Client: My target is a DUF596 domain-containing protein, and I have a 63-residue minibinder for it.

Target: MNQISAILKIFQEWHENMGLEYLWYASDDELTRFYPELEIEYDPDTAFFKALEALLKSGDKCLFYNLNSEEPSRDGEHLAGTPEEQLALLKEVWIGKAEMDKMDEENGYLGWYFLMFCPYSLAHKIYDESGNFVKWWHAE

Starting design: MLTKEEAERIIEALKKADKEAEKEILRLEAEGKLSSREALELYSAARRSFRKAYRKTEKLEKQ

Backbone model:
């Protein structure tokens, strides 16, 4: 099992329909806890974006503007672009593991960057038991 | 207008309340009293409320 597949498995099995910060936890601290013997090819930041790329390309996930965006009226609005364009927007505001860890320590709150600064969150398609699309779930 | 110290106290109380809400939501889900869907909805609502309250507290300090 490669690093990206391991991250996605953690996210699917433990964090189904949760926000971006849970994909980050799966890419960083949780990866080595769940898979201590896994060969690590990518740093956590790179691994996170590769995992997110796979999620966005599946067609079942999309980024949306949250309350941290500069315009409150955009809250809940899906990003319009391709997976690559959505990733590029998130990369523009990404601060990296060192700064995220510093924020968490300074604030005594895990995932502080995602809660208070990151203007994007992850939306998930929800399906019924028959496999029919029901709605988008906006995980904040 | 709030002093820095007053704003910090409110923020710390909000952080504590948010952590306790998360623990309770997860506990009730584990006990089967909340479905996974219901727990996600409560968790998301709590995060949204915390974010709004935090932002209002910051605004009152800066004015």
């Amino acid at each position: 099992m490669n690093q990206i597949s391991a991250i996605l498995k953690i996210f699917q099995e433990w964090h189904e329909n949760m926000g971006l910060e849970y994909l980050w936890y799966a890419s960083d601290d949780e990866l080595t806890r769940f898979y201590p013997e896994l060969e690590i090819e990518y740093d956590p930041d790179t691994a996170f974006f590769k995992a997110l790329e796979a999620l966005l390309k599946s067609g079942d996930k999309c980024l949306f503007y949250n309350l941290n965006s500069e315009e409150p009226s955009r809250d809940g609005e899906h990003l319009a672009g391709t997976p690559e364009e959505q990733l590029a927007l998130l990369k523009e505001v990404w601060i990296g593991k060192a700064e995220m860890d510093k924020m968490d320590e300074e604030n005594g709150y895990l995932g502080w960057y995602f809660l208070m600064f990151c203007p994007y969150s992850l939306a998930h398609k929800i399906y019924d038991e028959s496999g029919n699309f029901v709605k988008w779930w906006h995980a904040e | 207008m709030l002093t820095k110290e007053e704003a910090e106290r409110i923020i710390e109380a909000l952080k504590k309340a948010d952590k306790e809400a998360e623990k309770e939501i997860l506990r009730l889900e584990a006990e089967g009293k909340l479905s996974s869907r219901e727990a996600l909805e409560l968790y998301s609502a709590a995060r949204r409320s915390f974010r709004k309250a935090y932002r209002k507290t910051e605004k009152l300090e800066k004015q």

How does the binder sit?

Consultant: Every structure and binding outcome here is computed rather than measured. The binder's second helix supplies most of the interface. At one end, its Leu40, Glu41 and Ser44 lie against target Trp137. Further along, its Arg47, Arg48 and Arg51 form salt bridges with acidic target residues, while its Phe50 and Tyr54 cover a hydrophobic patch of target Trp112, Leu115 and Met116. The first helix adds Lys15, Asp18 and Lys19, which hydrogen-bond to the target from Asn107 to Tyr109. Each mutant is compared with the template, meaning the best design so far.

Client: Binder Lys15 touches target Trp112 and hydrogen-bonds to the Asn107 backbone, while binder Arg48 touches target Leu67 and pairs with Asp75 and Glu140. Does Lys15Glu/Arg48Glu confer improved recognition of the target?

Consultant: No, predicted recognition worsens sharply, and no reliable binding arrangement emerges. A carboxylate at 48 would probably repel the acids that arginine attracts, though either substitution could contribute.

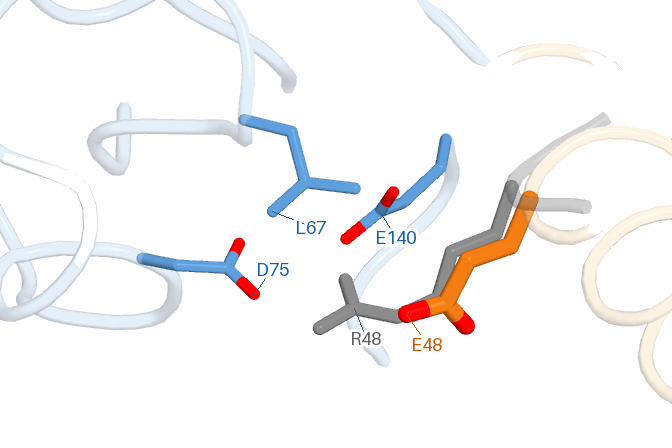
Arg48Glu overlaid on the template's pose, with the old side chain gray, the new one orange, and target Leu67, Asp75 and Glu140 blue. Dashes in these pictures mark polar contacts in a single prediction; the text follows the consensus of the predictions, so the two can differ.

Client: Binder Phe50 rests on target Trp112 and Leu115. What does Phe50Tyr do to affinity?

Consultant: It lowers predicted affinity and leaves the binder's placement uncertain. Tyrosine adds only a hydroxyl, so the likely cost is burying a polar group against a greasy surface.

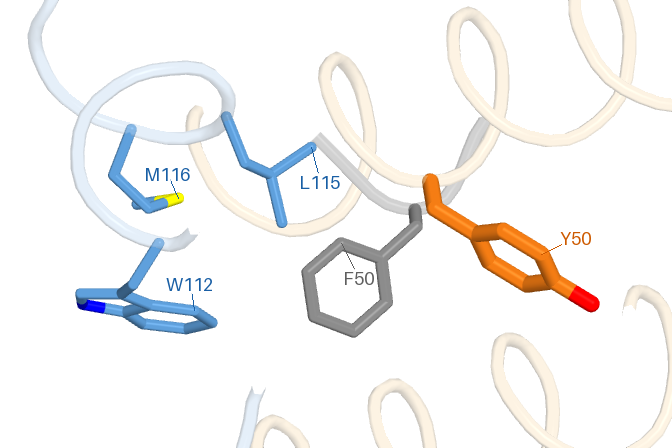
Phe50Tyr beside target Trp112, Leu115 and Met116.

Client: Binder Asp18 hydrogen-bonds to target Tyr109, and binder Arg47 pairs with target Glu21 while touching Leu115. Is Asp18Tyr/Arg47Met an upgrade?

Consultant: No, a predicted downgrade, with no dependable new contacts to describe. Methionine cannot form a salt bridge, and tyrosine may be too bulky to replace the aspartate, but their effects cannot be separated.

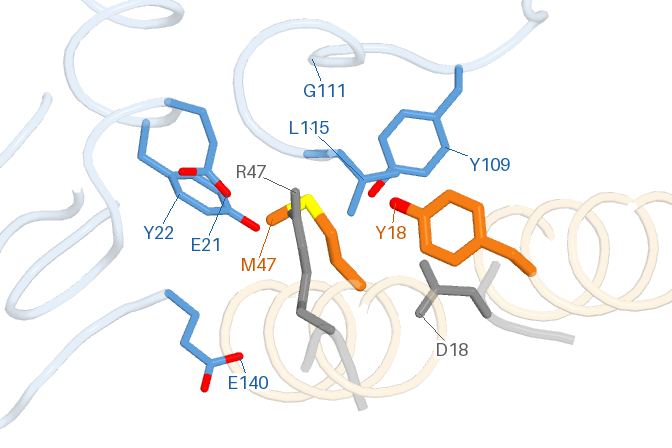
Asp18Tyr/Arg47Met with target residues including Glu21, Tyr109 and Leu115.

Client: Is the binder improved by Arg47Asn alone, at that same contact with target Glu21 and Leu115?

Consultant: It appears not; modelled binding worsens and the docking becomes uncertain. Asparagine is short and neutral, so it probably supplies neither the reach nor the charge that suits this spot.

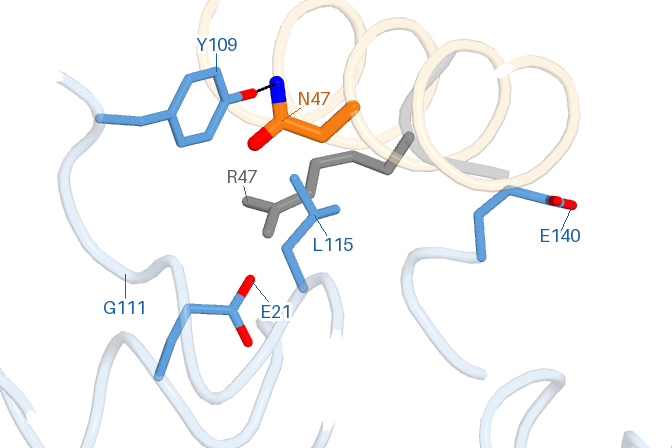
Arg47Asn near target Glu21, Tyr109, Leu115 and Glu140.

Client: Binder Ser44 sits against target Trp137. Any binding benefit from Ser44Phe?

Consultant: None. It's a predicted liability, and the complex has no trustworthy geometry. An aromatic ring can stack on tryptophan, but there may be too little room for one here.

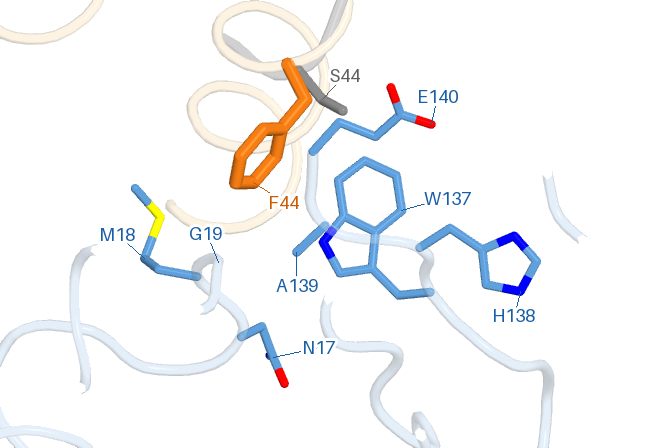
Ser44Phe overlaid on the template's pose, near target Met18, Trp137, His138 and Glu140.

Client: Binder Arg48 and Arg51 both touch target Leu67 and pair with Glu140. The former also reaches target Asp75, the latter the Leu115 backbone. Would ordering Arg48Asn/Arg51Ile give me a better binder than I have now?

Consultant: No, it is expected to be far worse, and it cannot be placed with confidence. Removing both positive charges plausibly leaves the target's acidic loop residues without partners.

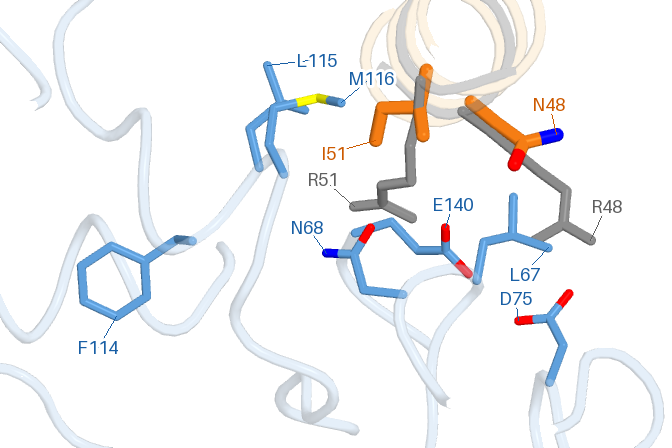
Arg48Asn/Arg51Ile overlaid on the template's pose, with target Leu67, Asp75, Leu115 and Glu140.

Client: Early in the second helix, binder Arg37 grazes target Ile126, and binder Glu41 leans on target Trp137. Does Arg37Tyr/Glu41Tyr improve recognition?

Consultant: No, computed recognition worsens. Where the tyrosines would settle is unclear. Their rings may crowd the target's strands, though neither can be blamed individually.

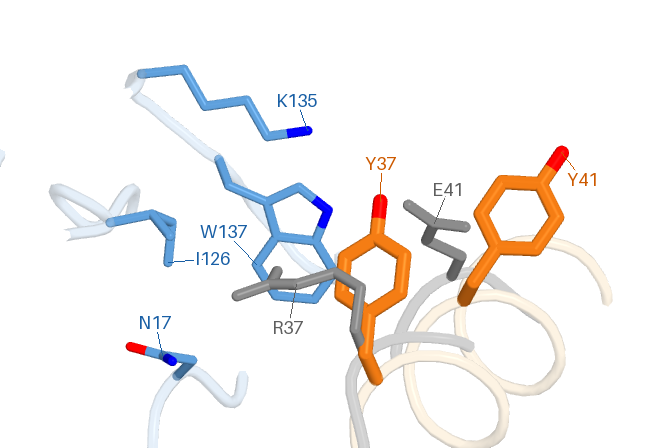
Arg37Tyr/Glu41Tyr beside target Asn17, Ile126, Lys135 and Trp137.

Client: Back to binder Ser44, against target Trp137. What does Ser44Ile do to affinity?

Consultant: It lowers predicted affinity, again without a reliable arrangement. With both an aromatic and a branched aliphatic side chain faring worse than serine, I infer that this position prefers something small, polar or both.

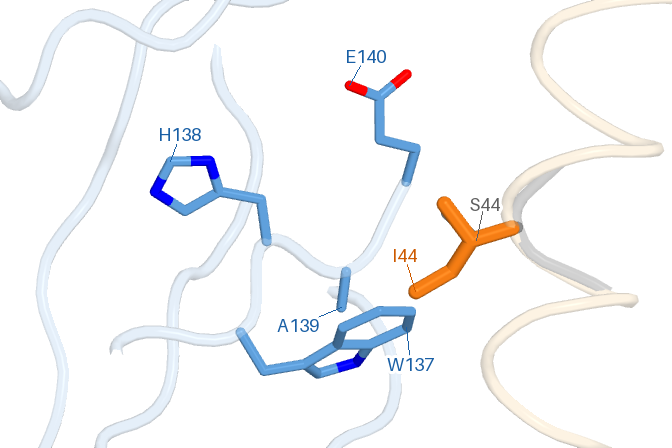
Ser44Ile overlaid on the template's pose, by target Trp137, His138, Ala139 and Glu140.

Client: Binder Arg47 meets target Glu21 and Leu115, and binder Arg51 meets target Leu67, Glu140 and the Leu115 backbone. Is Arg47Lys/Arg51Phe an upgrade?

Consultant: No, a large predicted downgrade, with the interface unresolved. Lysine keeps its position's charge, whereas phenylalanine can make neither the salt bridge nor the backbone hydrogen bond. That makes position 51 my suspect, but this pair doesn't isolate it.

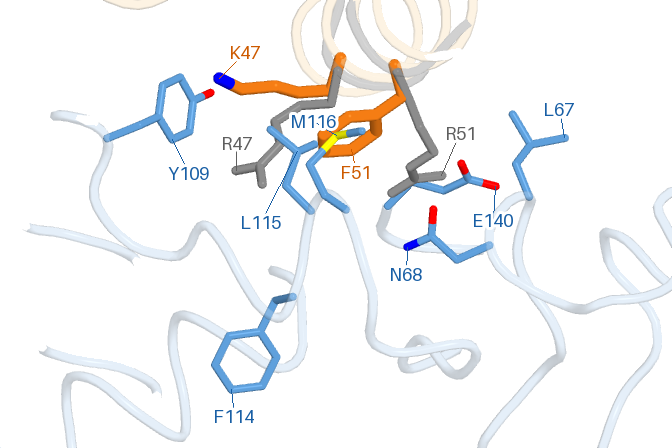
Arg47Lys/Arg51Phe overlaid on the template's pose, with target Leu67, Tyr109, Leu115 and Glu140.

Client: Binder Lys15 lies along target Trp112 and bonds to the Asn107 backbone. Is the binder improved by Lys15Leu?

Consultant: It appears not; predicted binding worsens, and the placement is doubtful. Leucine offers hydrocarbon to the tryptophan but has no side-chain hydrogen-bond donor, which suggests that lysine's amino group matters.

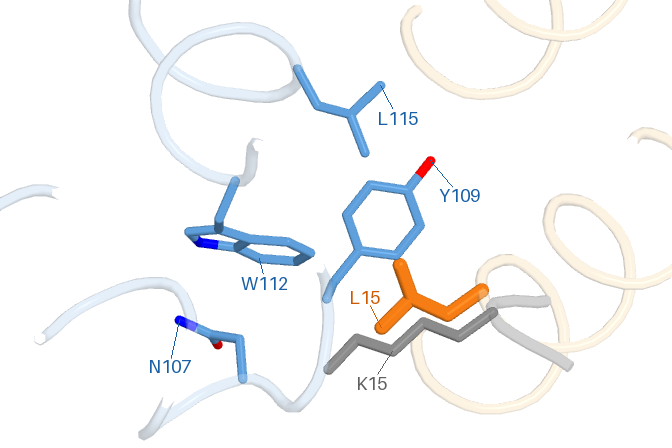
Lys15Leu near target Asn107, Tyr109, Trp112 and Leu115.

Client: Binder Arg48 and Lys52 both touch target Leu67, with the arginine also bridging to Asp75 and Glu140. Any binding benefit from Arg48Glu/Lys52Glu?

Consultant: None. It's a severe liability in the prediction, which yields no credible docking. Reversing both charges probably sets an acidic stretch of helix against an acidic part of the target.

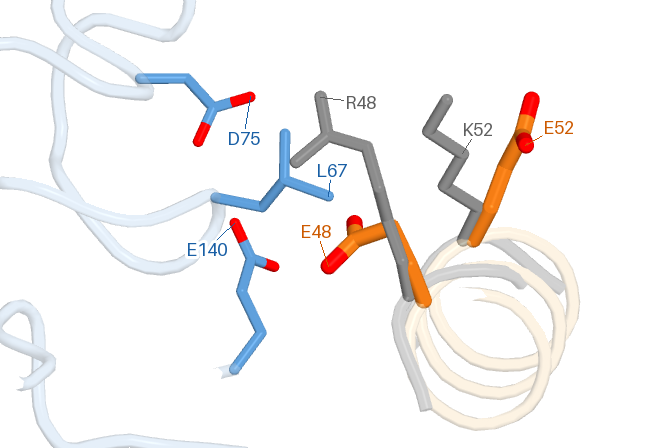
Arg48Glu/Lys52Glu overlaid on the template's pose, with target Leu67, Asp75 and Glu140.

Client: Binder Leu40 contacts target Asn17, Met18 and Trp137. Would ordering Leu40Ala give me a better binder?

Consultant: Yes, a far better one by prediction, and it becomes the template. Ala40 still touches target Asn17 and Trp137, though not Met18. Binder Ser36 gains a hydrogen bond to target Glu16, binder Ser44 meets target Glu140, and binder Arg47 bonds to that glutamate's backbone. Binder Tyr43 loses its hydrogen bond to target Tyr22. Leucine may act as a wedge, with alanine letting the helix seat more closely.

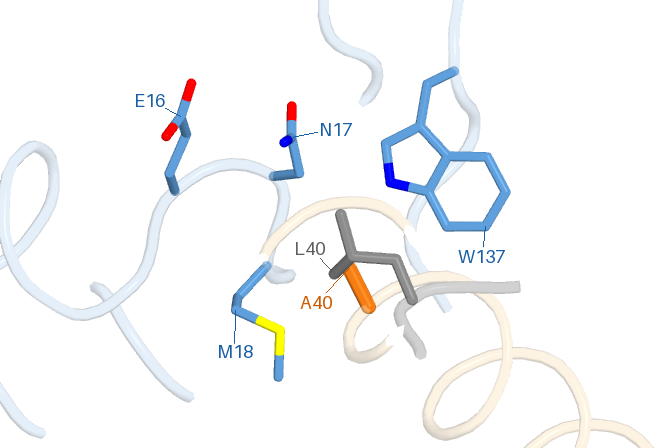
Leu40Ala beside target Glu16, Asn17, Met18 and Trp137.

Client: In this template, binder Tyr43 touches target Met18 and Tyr22 and hydrogen-bonds to Glu21. Binder Arg48 still meets target Leu67, Asp75 and Glu140. Does Tyr43Phe/Arg48Glu improve recognition?

Consultant: No, modelled recognition worsens. Phe43 retains only target Met18, and Glu48 loses the salt bridges and sits against the like-charged target Glu140. Some packing shifts elsewhere, and the new hydrogen bonds from binder Ser36 and Arg47 disappear. Repulsion is a likely cause, although the missing hydroxyl may also count.

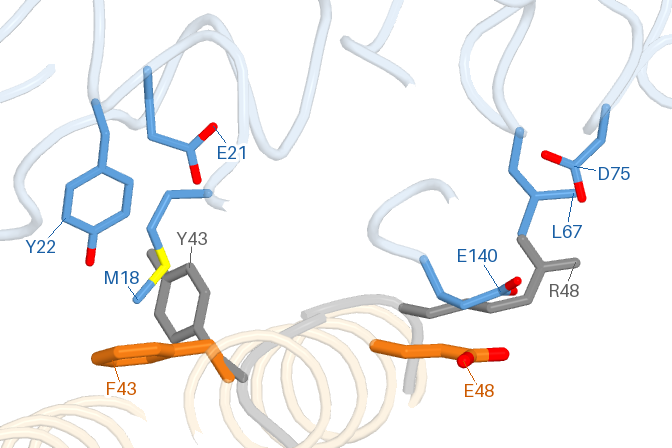
Tyr43Phe/Arg48Glu with target Met18, Glu21, Tyr22, Leu67, Asp75 and Glu140.

Client: What does Arg48Lys do to affinity, at that same contact with target Leu67, Asp75 and Glu140?

Consultant: Nothing meaningful; predicted affinity holds steady, so the template keeps arginine. Lys48 pairs with target Glu140 but gives up Asp75 and Leu67, and binder Arg51 loses its backbone hydrogen bond. A positive charge near target Glu140 seems to matter more than arginine's exact contacts.

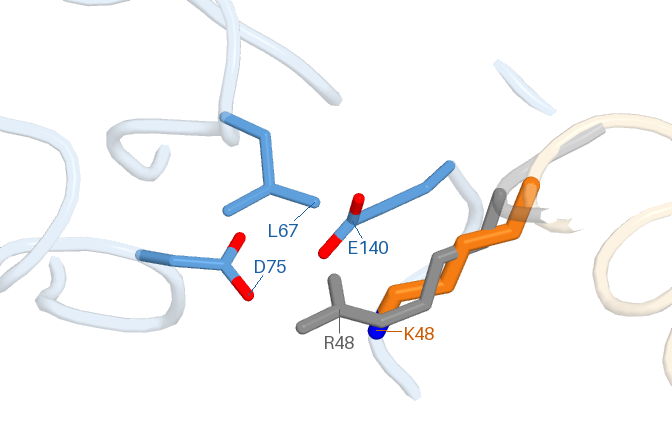
Arg48Lys near target Leu67, Asp75 and Glu140.

Client: Binder Leu26, in the first helix, only brushes target Tyr22. Is Leu26Phe an upgrade?

Consultant: Yes, a predicted upgrade, and it joins Leu40Ala in the template. Phe26 rests against target Met18, although binder Ser36 loses its bond to target Glu16. The larger ring probably fills space at the interface's edge, and methionine makes a good partner for aromatics.

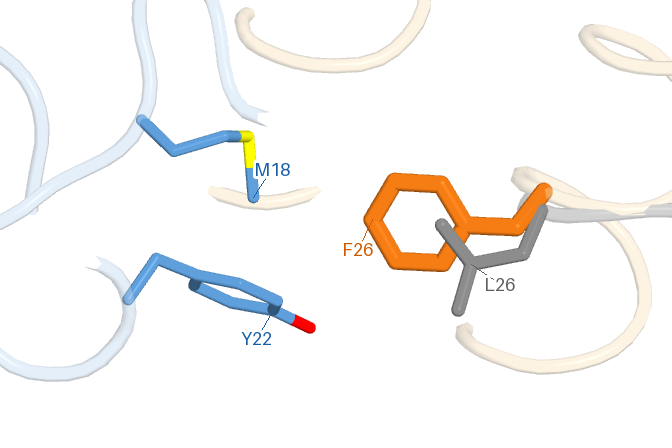
Leu26Phe beside target Met18 and Tyr22.

Client: Binder Ala40 touches target Asn17 and Trp137. Is the binder improved by Ala40Met?

Consultant: It appears not; computed binding worsens greatly, so alanine stays. Met40 touches the same residues. Binder Arg37 loses target Ile126, while binder Glu41 gains a salt bridge to target Lys135. These contacts don't explain so large a drop, but leucine and methionine both trailing alanine suggests limited room.

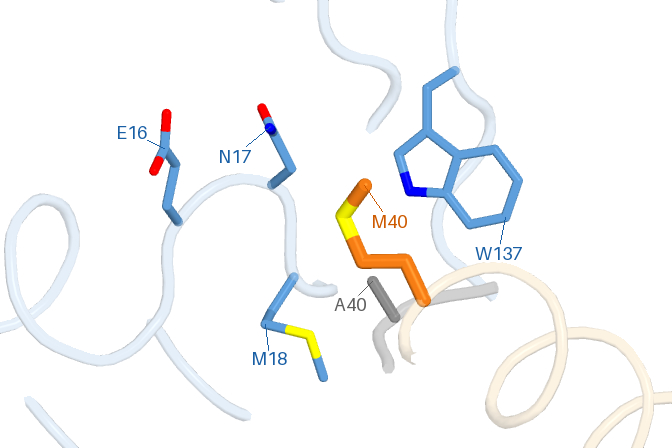
Ala40Met beside target Glu16, Asn17, Met18 and Trp137.

Client: Binder Arg37 now lies on target Ile126, close to the positive Lys135. Binder Arg47 pairs with target Glu21, touches Leu115 and bonds to the Glu140 backbone. Any binding benefit from Arg37Leu/Arg47Lys?

Consultant: Yes, a predicted benefit, and both substitutions enter the template. Leu37 nestles against target Asn17, Ile126 and Trp137. Lys47 keeps target Leu115 and trades Glu21 and Glu140 for a hydrogen bond to Tyr109. Binder Ser36 bonds to target Glu16 and Asn17, while binder Lys52 leaves target Leu67. Replacing charge repulsion with hydrophobic packing at 37 is a plausible explanation, but neither substitution appears alone, so the credit stays with the pair.

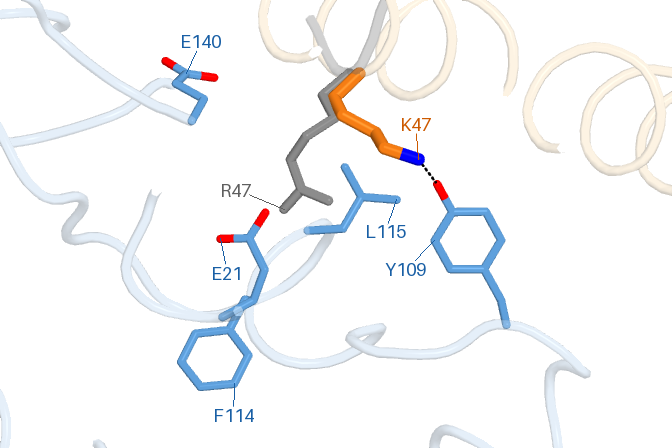
Arg47Lys with target Glu21, Tyr109, Phe114, Leu115 and Glu140.

Client: Which design ranks highest overall?

Consultant: Leu26Phe/Arg37Leu/Leu40Ala/Arg47Lys, which has a confidently modelled interface and is predicted to bind far better than the start.

Its sequence: MLTKEEAERIIEALKKADKEAEKEIFRLEAEGKLSSLEAAELYSAAKRSFRKAYRKTEKLEKQ

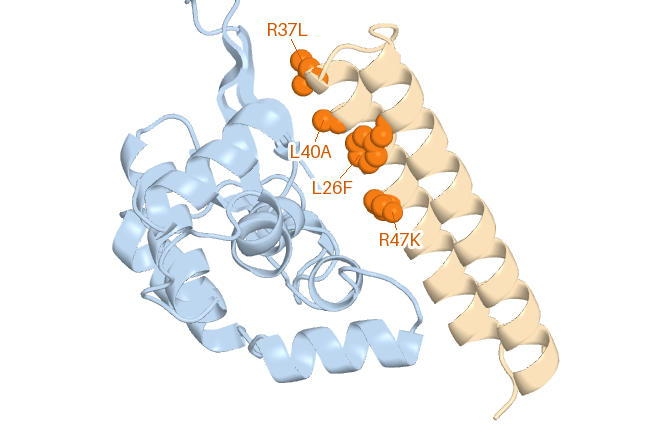
The whole final complex, with the target pale blue, the binder pale orange, and side chains that differ from the start as orange spheres.

Client: So what does this target want from a binder?

Consultant: The predictions favor small side chains where the second helix passes target Trp137: alanine at binder position 40 and serine at 44. Nearby they favor hydrophobic packing, with binder Phe26 on target Met18 and, in combination with Lys47, binder Leu37 on target Ile126 and Trp137.

They also favor positive charge facing target Glu140, with arginine or lysine at binder position 48 and probably arginine at 51, which changes only in paired substitutions. Binder position 47 seems to suit a long, positive side chain. Against target Trp112, they favor keeping binder Phe50 and Lys15, the latter reaching the target's Asn107 backbone.

The things to avoid, by prediction, are bulk at binder positions 40 and 44, tyrosines at 37 and 41 together, a hydroxyl on the ring at 50, leucine at 15, and substitutions that remove or reverse the positive charges facing the target's acids.